Student: What surface of the target does this nanobody cover?

Tutor: It covers a mostly helical face of a DUF6455 domain-containing protein from Salibaculum, where aromatic and aliphatic side chains lie among charged ones. All structures and binding effects discussed here are predicted by computation, not measured in a laboratory.

Student: Here is the target sequence: MTKLGDTREHYWLMLGMARARGVDLGQAMKDGRLSAPDYAEMVTACRSCTQPGACRKLLDSHASLATGPGYCVNQDKLSALAE

The starting nanobody, our first template, is: QVQLVETGGGLVQAGGSLRLSCAASGSTSSIEEMGWFRQAPGKEREFVATILPVIGSTYYADSVKGRFTISRDNGKNMVYLQMHSLKPEDTAIYYCAALVLGYDSFSDAIKYWGQGTQVTVSS

Backbone model:
Amino acid sequence: MTKLGDTREHYWLMLGMARARGVDLGQAMKDGRLSAPDYAEMVTACRSCTQPGACRKLLDSHASLATGPGYCVNQDKLSALAE
Amino acid sequence: QVQLVETGGGLVQAGGSLRLSCAASGSTSSIEEMGWFRQAPGKEREFVATILPVIGSTYYADSVKGRFTISRDNGKNMVYLQMHSLKPEDTAIYYCAALVLGYDSFSDAIKYWGQGTQVTVSS
């Protein structure tokens, strides 16, 4: 049985991970590099993550990450937005 | 720096309706969540409603579900609280709040508050 994680929790986790990776999601939207549906899809993808506790601890201890953790389902998307 | 200004408070009869507005100005692109809280005399400030930008998910305190609706403007710096079926227990100062990711830590979310708008529901 597969359940998605809480939307608000993962919304904030996704935002925290983007900031740690140096990605400004708001600016990406203004620049047309990220659409509203793509943004929503990133939140849904984050909700499928099985490691929200590890993600939270990592973000609480690191303001910046050169690369995301291997378990982050948004890793490739964030790397593409960071270029 | 974010500034929040609430409008729309006032005196209304029980069973009536009222619509609150909150306008955000300043560094508004940094706002990650906006919502409403309220504080009745002699009580702690309590959560009422919040809405996530972009994805539009809404959340309500149990005491207002089905009676209050939070929404936001497509322009993104206005949130509204539509209140129906008001009860004397809804009497409070209503505050708009905005959350921004903290300075160096994910867990240090910064909250900005408006000055509040009084809602008084008479029987």
């Amino acid at each position: 049985m597969t359940k998605l994680g809480d939307t608000r929790e993962h919304y904030w986790l996704m935002l925290g991970m983007a900031r740690a990776r140096g990605v400004d999601l708001g600016q990406a939207m203004k620049d047309g590099r990220l659409s509203a549906p793509d943004y929503a899809e990133m939140v849904t993808a984050c909700r499928s993550c099985t490691q929200p506790g590890a993600c939270r601890k990592l973000l609480d201890s690191h303001a910046s990450l050169a690369t995301g953790p291997g378990y982050c389902v948004n890793q490739d998307k964030l790397s593409a937005l960071a270029e | 720096q974010v500034q929040l200004v609430e409008t729309g408070g006032g005196l209304v009869q029980a069973g009536g309706s009222l619509r609150l507005s909150c306008a955000a100005s300043g560094s508004t692109s940094s706002i990650e969540e906006m919502g409403w809280f309220r504080q009745a005399p002699g009580k702690e400030r309590e959560f009422v409603a919040t809405i996530l930008p972009v994805i539009g998910s809404t959340y309500y305190a149990d005491s207002v579900k089905g009676r209050f609706t939070i929404s936001r403007d497509n322009g993104k710096n206005m949130v509204y609280l539509q209140m129906h079926s008001l009860k004397p227990e809804d009497t409070a100062i209503y505050y708009c709040a905005a959350l921004v990711l903290g300075y160096d830590s994910f867990s240090d979310a910064i909250k900005y508050w408006g000055q509040g708008t009084q809602v008084t529901v008479s029987s």

How do they meet?

Tutor: Numbering runs sequentially along each chain, not by an antibody scheme. The binder's CDR1 loop meets target Arg8, Tyr11, Trp12 and Leu15. CDR2 reaches from Arg8 and Tyr11 to the patch around Tyr39, and CDR3 from Trp12 to Arg19 and Asp60.

Student: What does S107P+A109F do in the binder's CDR3?

Tutor: It is computed to be strongly unfavorable. Binder Ser107 hydrogen-bonds to target Asp60 through both backbone and side chain, while Ala109 grazes target Trp12. Proline has neither an amide hydrogen nor a hydroxyl, which may explain the loss, but the variant cannot be placed reliably.

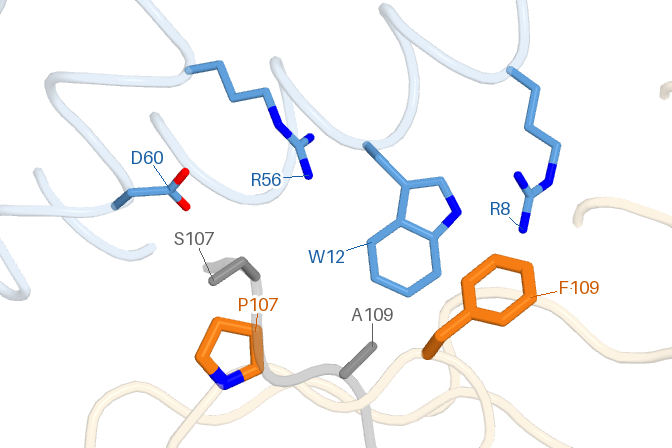
S107P+A109F laid onto the template's pose, with old side chains gray, new ones orange, and target Arg8, Trp12, Arg56 and Asp60 blue. Only one of the repeated predictions is pictured each time, with dashes for its possible hydrogen bonds; the discussion ignores those that don't recur across predictions.

Student: And E32M+L52P?

Tutor: That comes out far behind in the prediction. In the template, Glu32 makes a backbone hydrogen bond to target Tyr11 and rests against Trp12 and Leu15, while binder Leu52 meets target Arg8 and Tyr11. The new contacts are uncertain, though proline might distort CDR2.

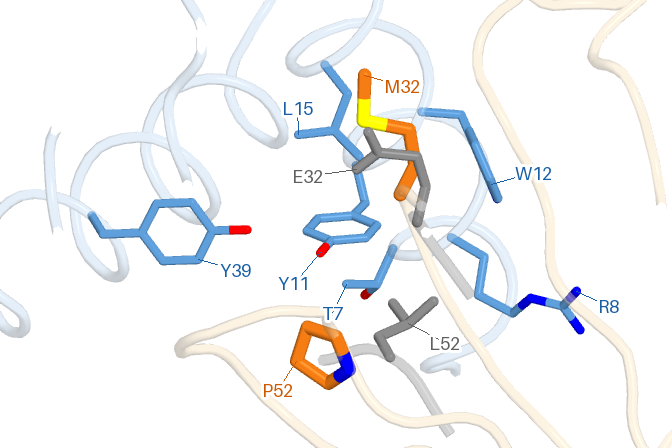
E32M+L52P near target Arg8, Tyr11, Trp12 and Leu15.

Student: How does I55D+F106H fare?

Tutor: It is computed to be very unfavorable. Binder Ile55 nestles among target Tyr11, Tyr39, Ala40 and Val43, and binder Phe106 lies against a patch including Trp12, Leu13 and Leu59. No dependable arrangement emerges; more polar side chains probably suit these largely hydrophobic surfaces poorly.

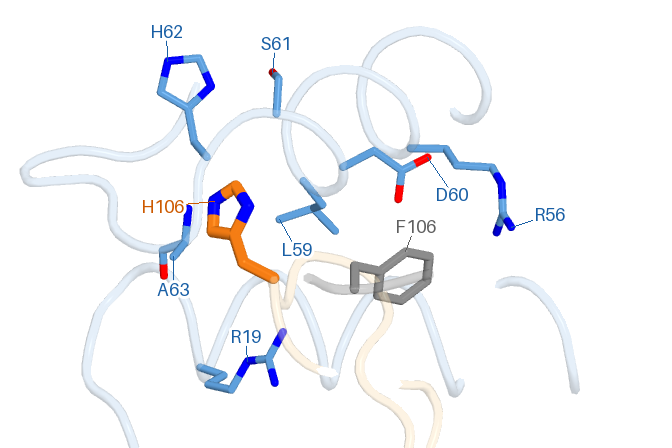
F106H laid onto the template's pose, near target Arg19, Arg56, Leu59 and Asp60.

Student: What about E32L+E33L in CDR1?

Tutor: The prediction puts it far behind. Binder Glu33 forms a salt bridge with target Arg8 and a hydrogen bond to Trp12, and leucine's side chain can make neither. That is a plausible cost, although position 32 also changes and the new geometry is unresolved.

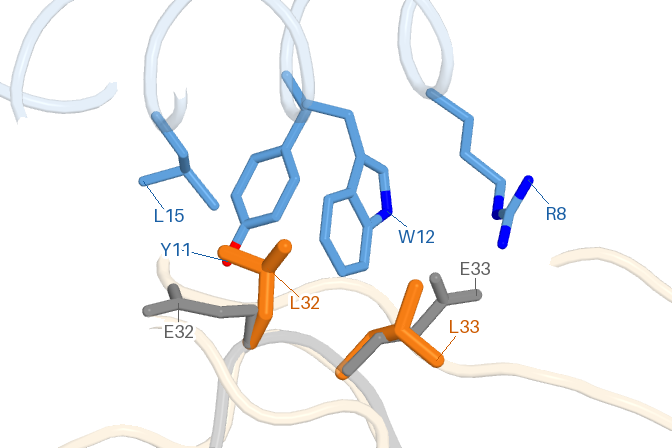
E32L+E33L laid onto the template's pose, beside target Arg8, Tyr11, Trp12 and Leu15.

Student: What happens with E33I+F106P?

Tutor: This too is computed to be highly unfavorable, with no trustworthy placement. The binder gives up both the carboxylate facing target Arg8 and the ring against target Trp12 and Leu59. Either loss could matter.

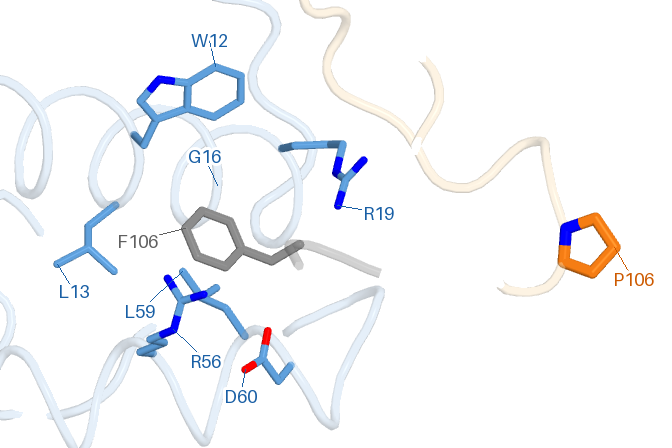
F106P laid onto the template's pose, near target Trp12, Leu13, Gly16 and Leu59.

Student: And E32N+P53W?

Tutor: It comes out ahead in the prediction and becomes the template. Binder Asn32 keeps the backbone bond to target Tyr11 and the contacts with Trp12 and Leu15, and in this model also leans against Tyr11. Binder Trp53 only brushes Tyr11, where proline sat more snugly. A shorter, neutral residue at 32 may suit these nonpolar neighbors, but the two substitutions cannot be credited separately.

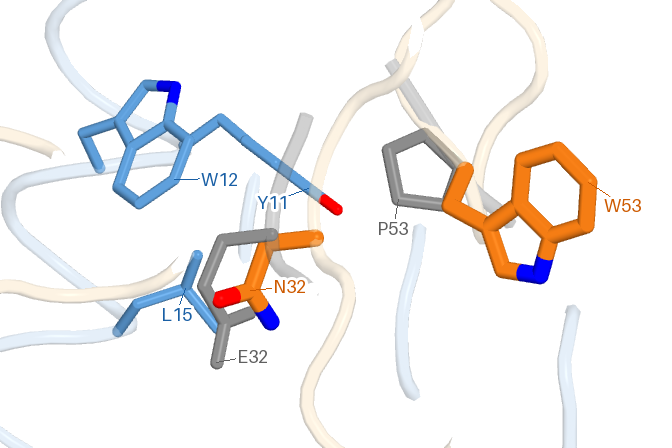
E32N+P53W beside target Tyr11, Trp12 and Leu15.

Student: What does L52F+S57P do in CDR2?

Tutor: It is computed to be strongly unfavorable. Binder Phe52 adds target Trp12 to leucine's contacts, and Pro57 meets target Tyr11, whereas serine skimmed Thr7. But the binder shifts: its Asn32 loses the backbone bond to Tyr11, its Ile55 leaves Tyr11, and its Val54 leaves Met29. The local gains seem to cost the wider fit.

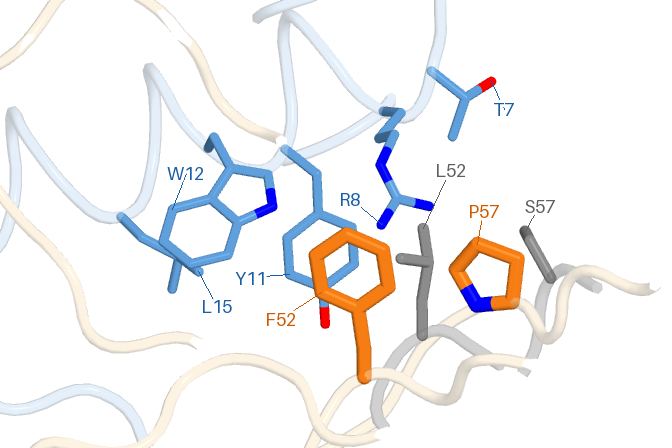
L52F+S57P with target Thr7, Arg8, Tyr11 and Trp12.

Student: And L52W+S57K, at the same positions?

Tutor: This variant lands far behind in the prediction, and its contacts cannot be read reliably. Tryptophan may be too bulky for leucine's place against target Arg8 and Tyr11, and lysine may bring positive charge too close to Arg8.

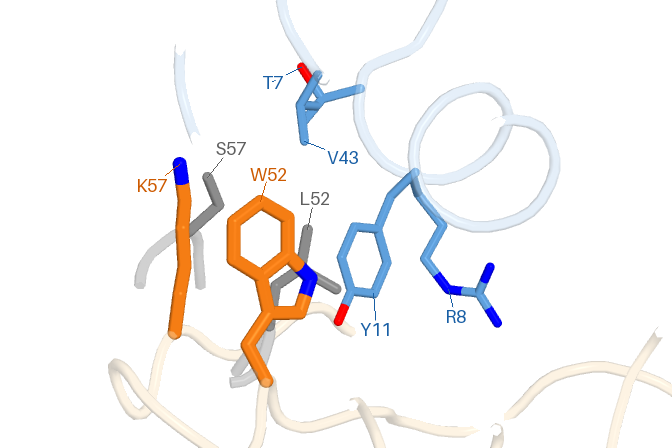
L52W+S57K near target Thr7, Arg8, Tyr11 and Val43.

Student: How about L52A+F106Y?

Tutor: It is computed to be unfavorable. Binder Ala52 keeps target Tyr11 but loses Arg8. In the current template, Phe106 lies against target Gly16, Arg19, Leu59 and Ala63; tyrosine sits instead against Arg8 and Trp12. Either the shortened side chain or the relocated ring could be responsible.

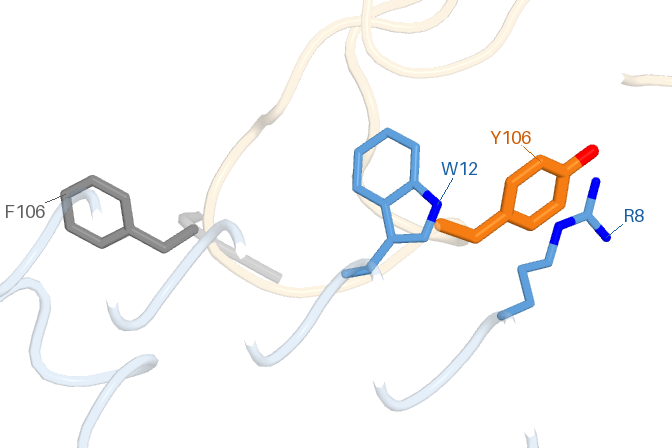
F106Y near target Arg8 and Trp12, with the old binder laid onto the new pose.

Student: What comes of S57D+G102N?

Tutor: The pair is computed to be favorable and joins E32N+P53W in the template. Like their predecessors, binder Asp57 only grazes target Thr7, and Asn102 target Arg19. Nearby, binder Tyr103 gains contact with Arg19, while Leu101 loses target Gly16. CDR3 may settle differently, but the substituted residues' own contacts do not explain the gain.

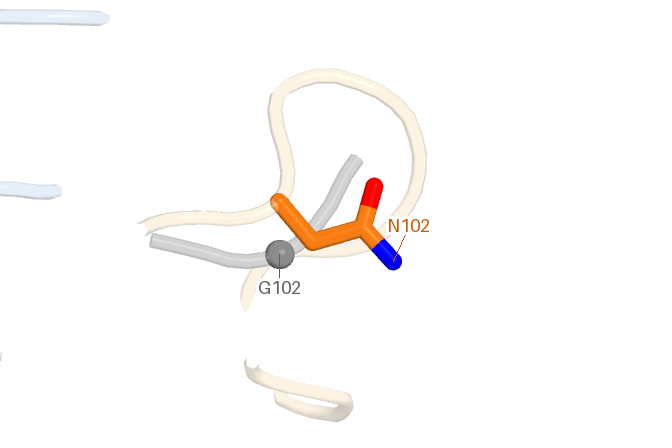
G102N, with no target residue near enough to be drawn.

Student: And N32F+Y103P?

Tutor: It comes out far behind in the prediction. Binder Phe32 spreads over target Arg8, Tyr11, Trp12 and Leu15 but lacks asparagine's backbone bond, and Pro103 scarcely reaches target Arg19, where tyrosine rested. Although binder Val54 gains a backbone bond to Tyr11, Glu33 and Tyr59 lose their hydrogen bonds to target Trp12 and Arg8, and Ile55 loses target Ala40. The large ring may be displacing its neighbors.

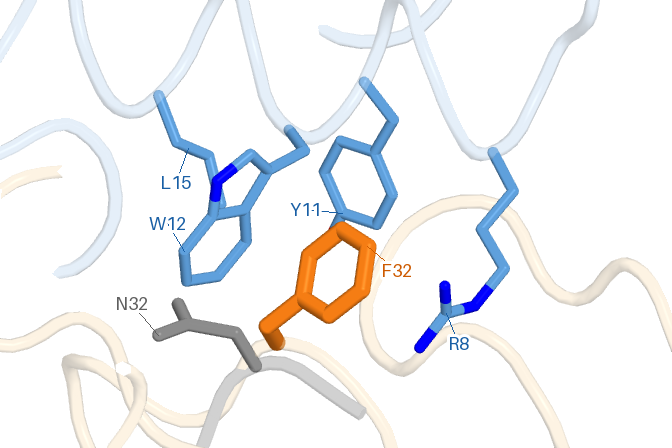
N32F among target Arg8, Tyr11, Trp12 and Leu15.

Student: What about N32E+N102S?

Tutor: That is computed to be unfavorable. The restored binder Glu32 makes the same contacts as asparagine, and Ser102 loses the faint touch on target Arg19. Binder Trp53 and Val54 even gain backbone bonds to target Tyr11, so contacts leave the result unexplained. It fits a preference for asparagine at 32 without isolating one.

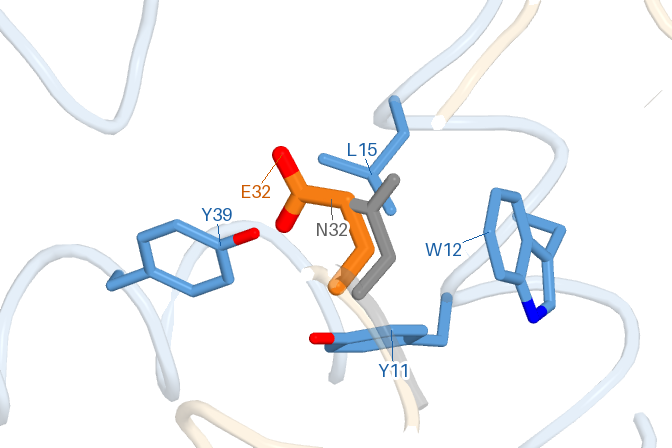
N32E beside target Tyr11, Trp12, Leu15 and Tyr39.

Student: How does N32F+L99I compare?

Tutor: In the prediction it falls far behind. Binder Phe32 again reaches target Arg8 while the backbone bond to Tyr11 passes to Val54. In CDR3, Ile99 retains little of leucine's contact with target Trp12. Binder Glu33 loses its packing against Arg8 and its bond to Trp12, and Ile55 loses target Ala40, suggesting a similar disturbance.

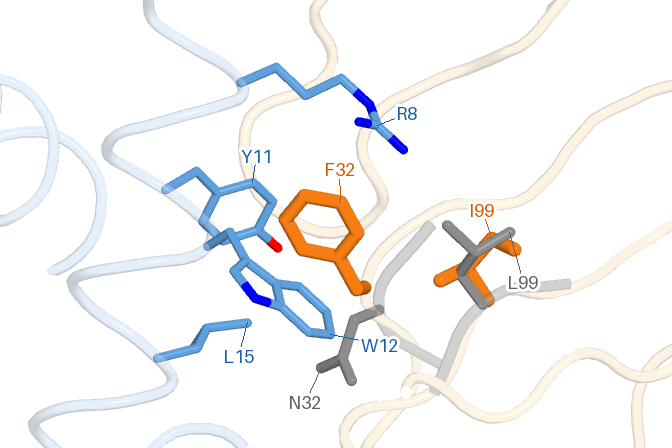
N32F+L99I with target Arg8, Tyr11, Trp12 and Leu15.

Student: And L99M+S105M?

Tutor: It comes out about level in the prediction, so the template stays. Binder Met99 lies against target Trp12 as leucine did, apparently a fair hydrophobic replacement. Met105 finds no lasting partner, but serine there hardly reached target Arg19 anyway.

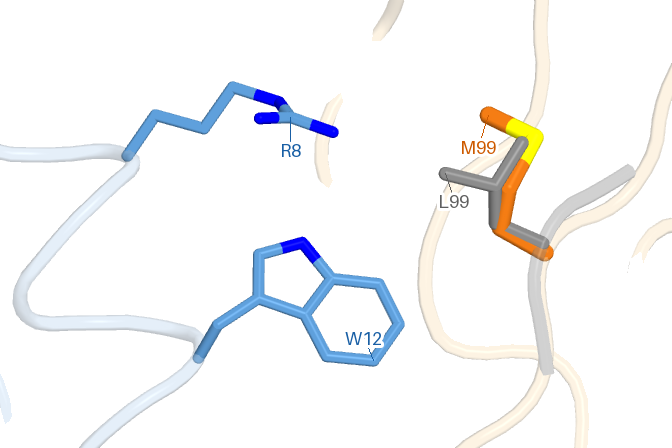
L99M near target Arg8 and Trp12.

Student: What does N32F+A109P give?

Tutor: It is computed to be strongly unfavorable. Here binder Phe32 keeps the backbone bond and touches target Tyr11, Trp12 and Leu15, while Pro109 meets Trp12 as alanine does in the template. These contacts do not account for the drop. Every variant with Phe32 falls far behind, which casts suspicion on it, though each carries another substitution.

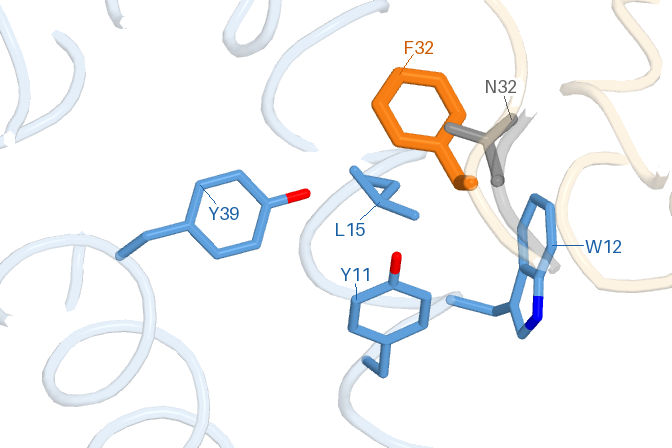
N32F beside target Tyr11, Trp12, Leu15 and Tyr39.

Student: And I55V+Y59S in CDR2?

Tutor: The computed effect is roughly neutral, and the template is kept. Binder Val55 holds target Tyr11, Tyr39 and Ala40 but loses Val43. Ser59 gives up tyrosine's contact with target Arg8 and the hydrogen bond to its backbone. Binder Leu52 and Asp57 now settle against target Thr7, perhaps compensating.

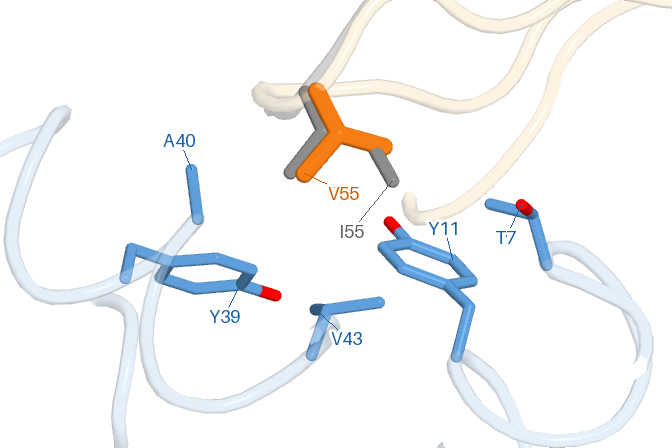
I55V near target Tyr11, Tyr39, Ala40 and Val43.

Student: Which design is best overall?

Tutor: The one carrying E32N+P53W+S57D+G102N. It comes out far ahead of the start in the prediction, with moderate confidence in its modelled interface.

Its sequence is: QVQLVETGGGLVQAGGSLRLSCAASGSTSSINEMGWFRQAPGKEREFVATILWVIGDTYYADSVKGRFTISRDNGKNMVYLQMHSLKPEDTAIYYCAALVLNYDSFSDAIKYWGQGTQVTVSS

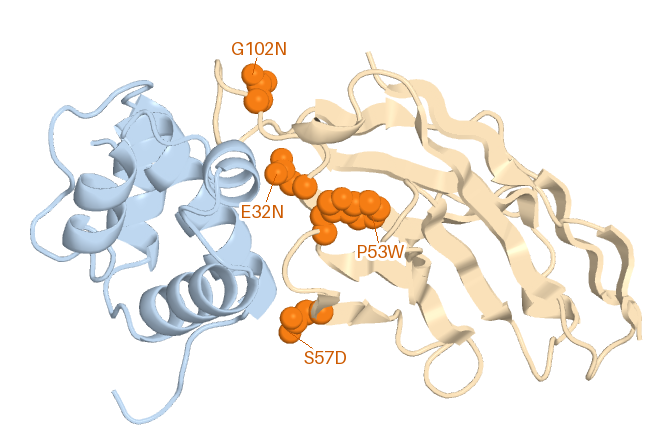
The final complex, with the target pale blue, the binder pale orange, and side chains that differ from the start as orange spheres.

Student: So what does this target want from a binder?

Tutor: The predictions favor a close fit around target Arg8, Tyr11 and Trp12. On the binder, that means a small, neutral, polar Asn32, an acidic Glu33 to pair with Arg8, and a medium-sized aliphatic Leu52. Hydrophobic Val54 and Ile55 cover the patch around target Tyr39. In CDR3, Leu99, Leu101 and Phe106 supply nonpolar surface around target Trp12, Tyr103 rests against target Arg19, and Ser107 hydrogen-bonds to target Asp60. Valine at 55, serine at 59 and methionine at 99 or 105 appear tolerated in the pairs tried.

Because all substitutions come in pairs, single-position preferences remain inferences. With that caution, the predictions favor avoiding large hydrophobic residues at 32, rings at 52, charge at 55, prolines in the contacting stretch of CDR3, and the loss of Glu33 or Phe106.